# Side-chain replacements in a minibinder against a Blastococcus DUF3024 protein

The target is a DUF3024 domain-containing protein from Blastococcus, possibly a single domain of it: MSSCGQRRRAGFRAWRSSLLDMARVRRWCRDRVPERARDQVRVEADVSGRDVTIVERRPPWSQTAGDDWTTIPVARLRYLTSRGVWRLYWRDRDERWHEYADLPFAATVDELLAELDSDPTALFWG

The starting design is a 64-residue minibinder: MSFEEKLEELARRDPEFYEKLFKSPEYKKFMEYLKKRAKEGDVASFELYRFLARKKRELVLSGQ

This is the structural model for those sequences.
Amino acid sequence: MSSCGQRRRAGFRAWRSSLLDMARVRRWCRDRVPERARDQVRVEADVSGRDVTIVERRPPWSQTAGDDWTTIPVARLRYLTSRGVWRLYWRDRDERWHEYADLPFAATVDELLAELDSDPTALFWG
Amino acid sequence: MSFEEKLEELARRDPEFYEKLFKSPEYKKFMEYLKKRAKEGDVASFELYRFLARKKRELVLSGQ
């Protein structure tokens, strides 16, 4: 009877899965960049409302580290709580977001991260 | 001359250079090698992996 006793509290389970999913996303982001390259580029996850945006950050072009790092959004993950699935978005050259057609829904964040990692359409990283 | 500069010189001589490169099975194998080396902490492999990936993305998006 593992975690089955919590099925009837759908809100509680969705919330807990979201927290664990965020930890997985952030670990995945950290693993994209070798430690020795972190002063030149970082991959991070920004959360806003229902959206988790995977971004690339680079230090400011000036010699000073006091200014904010630049941020380039790469991918957006949205959890649809009513449906229990994730949706993935990619960003075009005009900075507009589009649903990613090749994987319209994912049951787990792991499926999304695997798609981003392989990037078969070259729409995210290339 | 850096490896990236050598690639750019080849692309200047052959406008289809990157398109042919990205379709080749050698490219896929090379990118897997670079990705493995980057995960092992090799910064040069990481940078080259990202350079080639950006070039491929630019090509893909230019066809949109």

All structures and outcomes described here are computed predictions, and none has been checked by experiment.

The site combines a target segment running from Arg32 to Val41, strand residues around Glu56 and Arg91, and the end of the chain from Asp117 to Gly126. The binder covers it mainly with helix 4. Early in that helix, binder Val43 and Phe46 rest against the first segment, and midway along, binder Arg50 pairs with target Glu56. Farther on, binder Arg57 hydrogen-bonds to the target backbone and binder Leu61 meets target Arg93. From helix 3, binder Lys35 pairs with target Asp117.

Each variant is built on and compared with the best design so far, called the baseline.

## 1. R54G/V60F

The R54G/V60F variant is expected to be a much weaker binder than the starting design, which remains the baseline. Before these helix 4 replacements, binder Arg54 lies near the like-charged target Arg58, and binder Val60 touches target Ala122. The variant has no reliable binding mode. Glycine may destabilize the helix, or phenylalanine may be too bulky, but the effects cannot be separated.

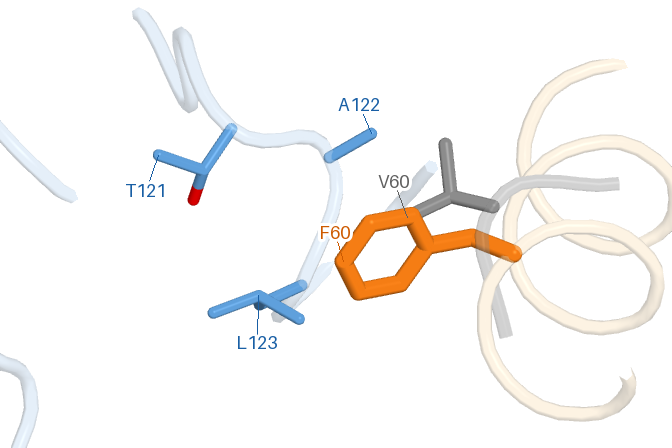
V60F beside target Thr121, Ala122 and Leu123, with the old side chain in gray, the new one in orange and target residues in blue. Dashes in these pictures mark polar contacts in a single prediction; only those that persist from model to model count as bonds in the text.

## 2. Y49R/K56A

Y49R/K56A outperforms the starting design in silico and becomes the baseline. In helix 4, binder Tyr49 only grazes target Asp117, whereas Arg49 hydrogen-bonds to its backbone. Binder Ala56 gives up most of the lysine's packing against target Ala122 and Gly126. Binder Arg57 now packs against both, although it loses its hydrogen bond to target Phe124. A long, positive hydrogen-bond donor plausibly suits the area around Asp117, but either replacement could account for the gain.

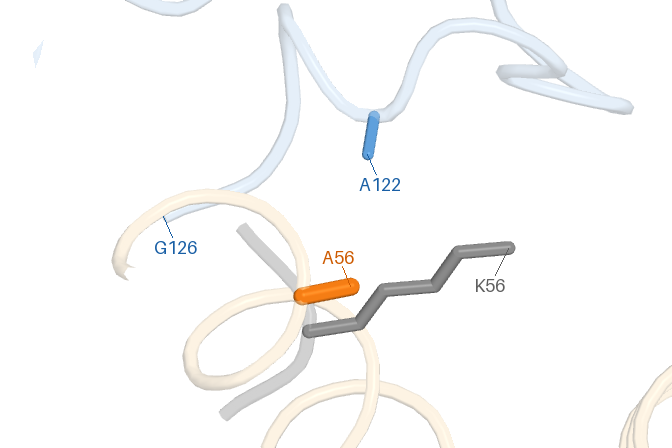
K56A with target Ala122 and Gly126.

## 3. F46Y

With F46Y the modelled interaction gets weaker, so phenylalanine stays. Binder Phe46, in helix 4, sits on a nonpolar patch formed by target Val33, Pro34 and Val41. Tyrosine keeps the valine contacts and hydrogen-bonds to target Glu56, but leaves Pro34, while binder Val43 loses its packing against target Arg36. The new bond apparently does not repay the altered packing or the cost of taking a hydroxyl out of water.

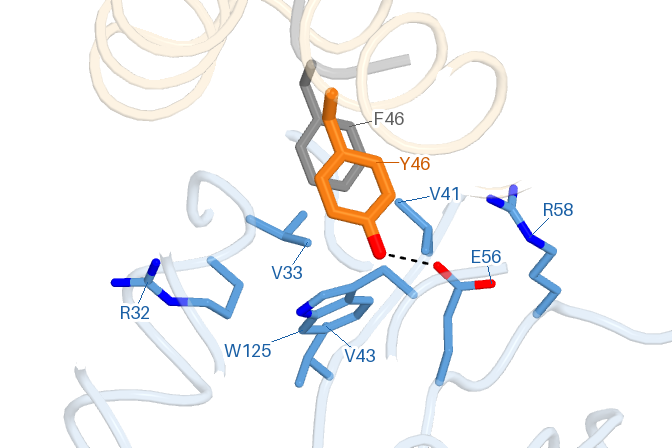
F46Y among target residues including Val33, Val41 and Glu56.

## 4. E47T/R50K

E47T/R50K is predicted to be strongly deleterious and is not kept. In the baseline, helix 4 presents complementary charges to a target strand: binder Glu47 pairs with target Arg58, and binder Arg50 pairs with target Glu56 while lying against target Trp125. The variant cannot be placed on the target with any certainty. Threonine removes a charge and lysine reshapes another, and this pair alone does not show which matters more.

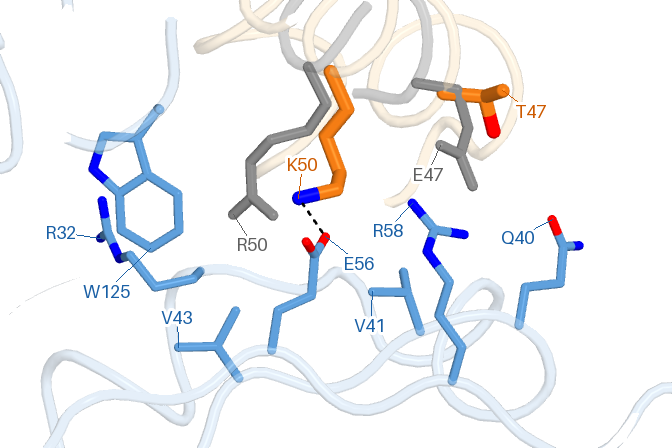
E47T/R50K near target Glu56, Arg58 and Trp125.

## 5. R57N

R57N underperforms the baseline in silico by a wide margin and is discarded. Binder Arg57 reaches from helix 4 to hydrogen-bond with the backbone of target Arg91 and Leu123, and lies along target Ala122, Leu123 and Gly126. No dependable complex emerges with asparagine. Its amide can donate hydrogen bonds, but it is uncharged and probably too short to reach the same carbonyls.

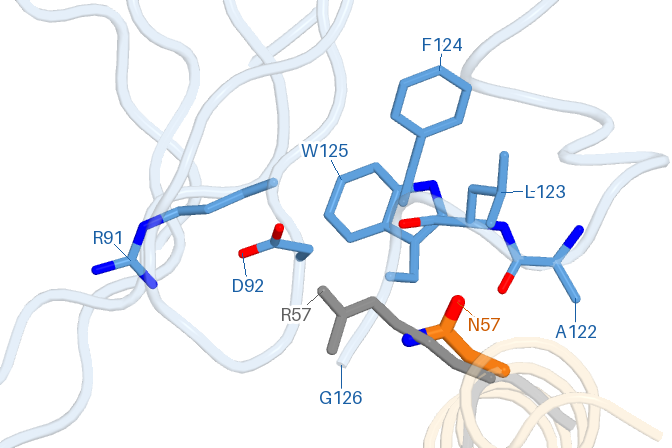
R57N overlaid on the baseline pose, near target Arg91, Ala122, Leu123 and Gly126.

## 6. R50K

On its own, R50K is predicted to be very harmful, and the baseline stands. The binding mode becomes uncertain, so this replacement is enough to explain the result of variant 4. Lysine could in principle still pair with target Glu56, which suggests that positive charge is insufficient. Arginine's longer reach and flat guanidinium group may let it engage target Glu56 and Trp125 together.

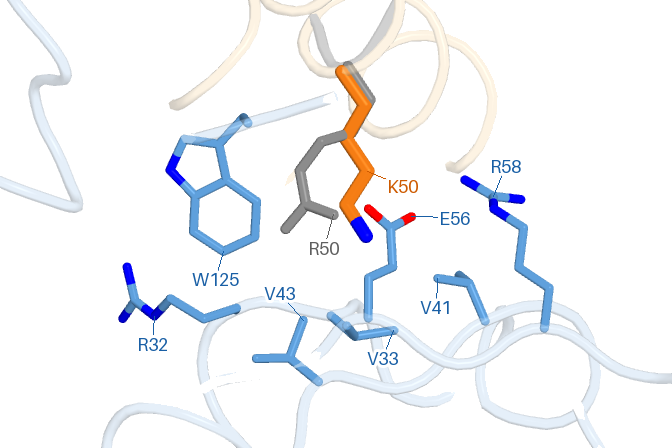
R50K superimposed on the baseline pose, with target Glu56, Arg58 and Trp125.

## 7. A38G/R57D

The modelled interaction gets far weaker with A38G/R57D, and neither replacement is retained. Binder Ala38, in helix 3, only brushes target Pro34 in the baseline, and the variant has no well-defined position on the target. Aspartate at binder position 57 cannot supply arginine's hydrogen bonds to backbone carbonyls. Given variant 5, that is a likely cause, though glycine may also loosen helix 3.

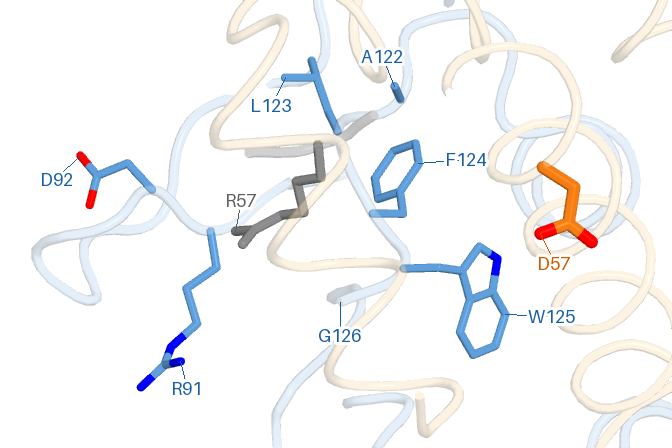
R57D laid over the baseline pose, near target Arg91, Asp92 and Leu123.

## 8. V43E

The V43E variant is expected to be a far weaker binder and is set aside. Binder Val43, at the start of helix 4, packs against target Arg36 and Ala37. Glutamate might seem a good partner for that arginine, yet no trustworthy bound arrangement results. The position probably depends on close nonpolar packing, which a flexible, charged side chain serves poorly.

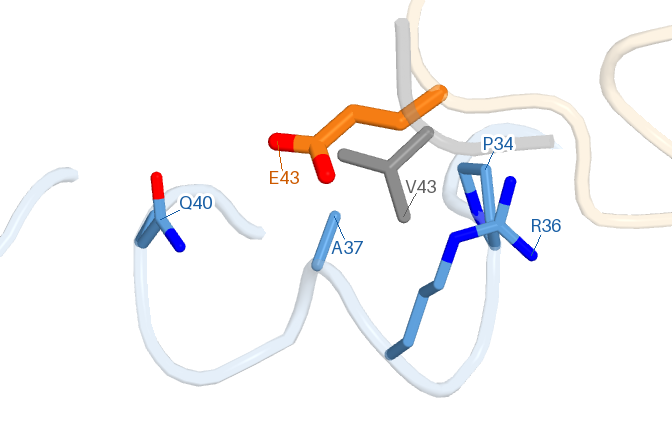
V43E with target Pro34, Arg36, Ala37 and Gln40.

## 9. K35F/S45V

K35F/S45V substantially underperforms in silico, leaving the baseline unchanged. In helix 3, binder Phe35 packs against target Arg32 and Asp117 but cannot preserve the lysine's salt bridge to Asp117. Binder position 45, in helix 4, makes no consistent target contact as either serine or valine.

The binder also shifts: its Lys39 pairs with target Asp31, while its Val43 and Phe46 lose packing with target Arg36 and Pro34, respectively. The original salt bridge may help hold the binder in register, although an indirect effect of S45V cannot be excluded.

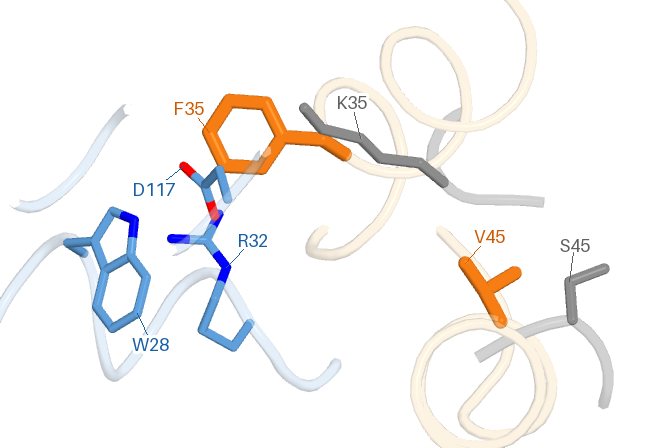
K35F/S45V with target Trp28, Arg32 and Asp117.

## 10. S62P

S62P is predicted to be highly deleterious and is dropped. Binder Ser62, near the end of helix 4, has only a glancing contact with target Arg93, too little to explain why the variant lacks a clear binding mode. Proline has no backbone amide hydrogen and may distort the helical turn that carries binder Leu61.

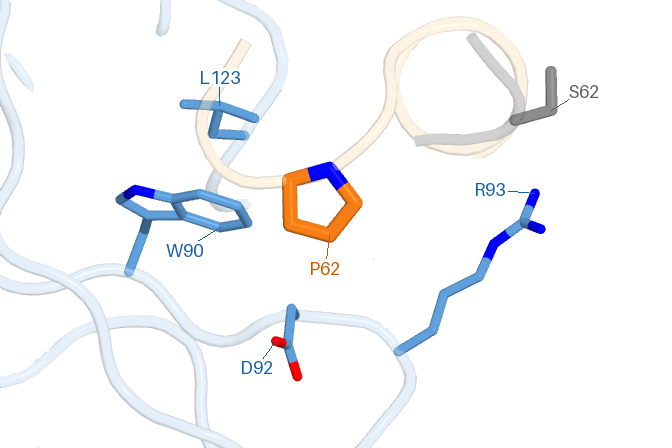
S62P overlaid on the baseline pose, beside target Trp90, Asp92, Arg93 and Leu123.

## 11. A38Y/S62D

With A38Y/S62D the modelled interaction again gets much weaker, and the baseline is kept. Binder Ala38 and Ser62 only skim target Pro34 and Arg93, respectively, and the variant yields no credible complex, so contacts offer little explanation. Tyrosine may crowd its surroundings in helix 3, and aspartate is generally unfavorable at a helix's C-terminal end. Neither possibility is isolated here.

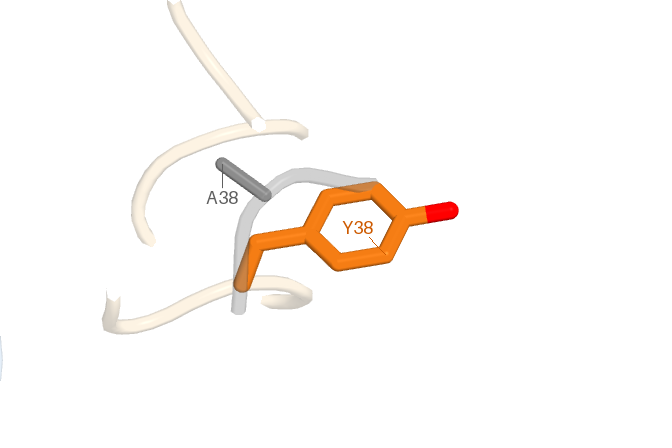
A38Y superimposed on the baseline pose, with no target residue near enough to be drawn.

## 12. R57L

R57L is predicted to be severely harmful, so arginine remains. Leucine favors helices and could offer nonpolar surface to target Ala122 and Leu123, but its side chain cannot hydrogen-bond to the target backbone. As with asparagine and aspartate, the binder's placement becomes unreliable. Together these variants suggest that binder position 57 needs both reach and a hydrogen-bond donor, perhaps a charged one.

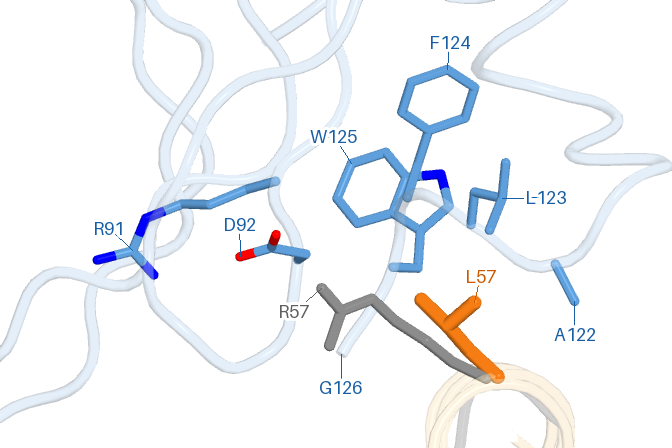
R57L laid over the baseline pose, near target Arg91, Ala122 and Leu123.

## 13. R50L/L61K

The R50L/L61K variant is expected to be a much weaker binder and is not carried forward. Leucine at binder position 50 cannot form the salt bridge to target Glu56. Later in helix 4, lysine puts a positive charge where binder Leu61 rests against target Trp90 and Arg93. No convincing bound structure is obtained. The result fits the sensitivity of Arg50 seen in variant 6, leaving the contribution of L61K unknown.

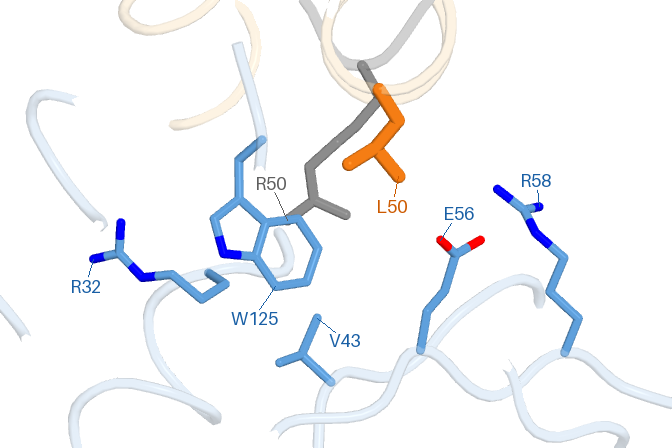
R50L among target residues including Glu56, Arg58 and Trp125.

## 14. A53Q

A53Q is predicted to be beneficial, and the variant becomes the baseline. Binder Ala53, in the middle of helix 4, scarcely reaches target Trp125, whereas glutamine packs against it. Binder Arg50 also gains a hydrogen bond to the backbone of target Gly126, while binder Arg57 loses its packing on that residue. The longer side chain probably fills space beside the tryptophan ring, with an amide that tolerates the polar surroundings.

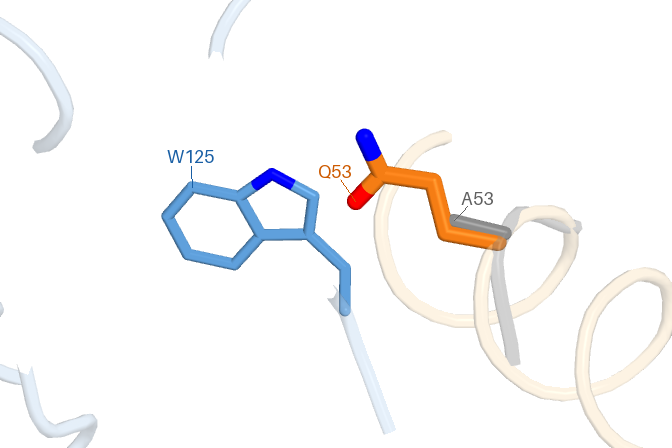
A53Q next to target Trp125.

## 15. D42M

D42M greatly underperforms the new baseline in silico and is rejected. Binder Asp42 lies in the loop before helix 4 and makes only marginal contact with target Pro34, which does not explain the loss of a defined binding mode. Aspartate often caps the start of a helix, so methionine may unsettle the turn that positions binder Gly41 and Val43.

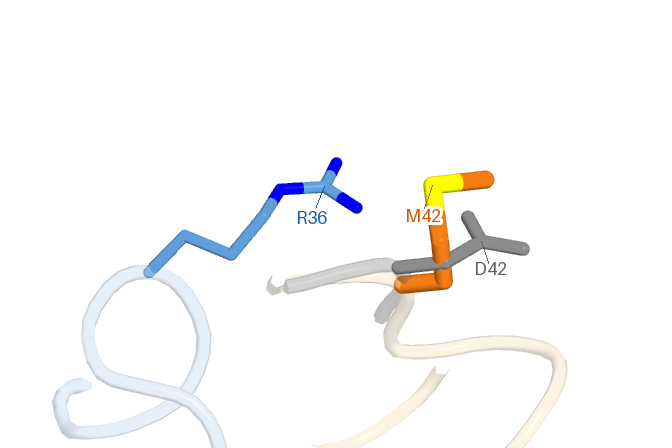
D42M near target Arg36.

## 16. E47W

E47W is predicted to be neutral, and the baseline keeps its glutamate. Tryptophan at this helix 4 position exchanges the salt bridge to target Arg58 for packing against target Gln40 and Val41. Nearby, binder Phe46 takes over the contact with target Ala37 from binder Val43, and binder Arg50 loses its hydrogen bond to target Gly126. The added packing appears to offset the lost polar contacts.

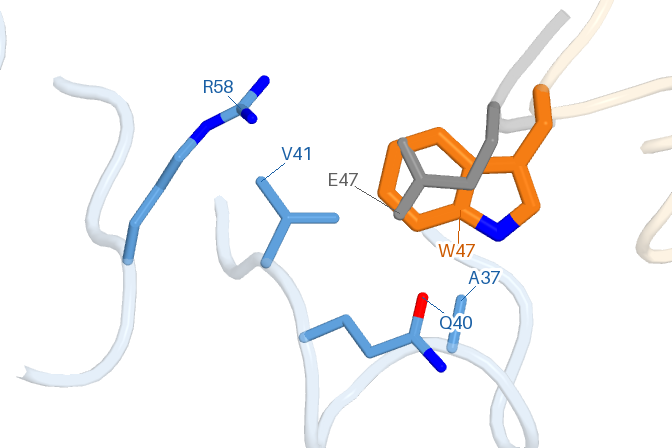
E47W with target Ala37, Gln40, Val41 and Arg58.

## The final design and what the target favors

The best design carries Y49R/K56A/A53Q. It far outperforms the starting design in silico and has a well-defined predicted interface.

Its sequence is: MSFEEKLEELARRDPEFYEKLFKSPEYKKFMEYLKKRAKEGDVASFELRRFLQRKARELVLSGQ

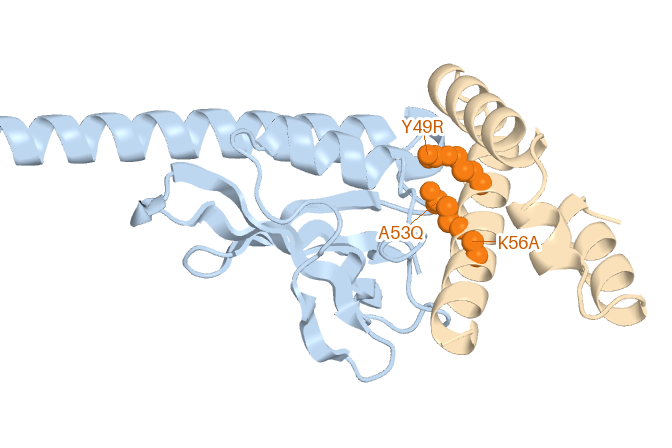
The whole final complex, with the target in pale blue, the binder in pale orange and the side chains changed by Y49R/K56A/A53Q as orange spheres.

The predictions favor a helix anchored by arginines at binder positions 50 and 57. Arg50 links target Glu56, Trp125 and Gly126, while Arg57 hydrogen-bonds to the backbone of target Arg91 and Leu123. Neither tolerates the alternatives tried, even lysine at position 50. Between them, glutamine is favored over alanine at position 53, against target Trp125. Binder Arg49, which reaches the backbone of target Asp117, is favored together with a small Ala56.

Nonpolar packing flanks this center. The models prefer a compact valine at binder position 43, against target Pro34, Arg36 and Ala37, and phenylalanine at position 46, against target Val33, Pro34 and Val41. Binder Leu61 on target Trp90 and Arg93, and binder Lys35 opposite target Asp117, also seem worth keeping, though the evidence comes only from paired replacements. Binder position 47 is more permissive, accepting either glutamate or tryptophan.

The predictions argue against a negative charge at binder position 43, a ring hydroxyl at position 46 and proline at the end of helix 4. They also caution against treating residues with little target contact, such as binder Asp42 and Ser62, as free to change, since these may maintain the shape that presents the interface.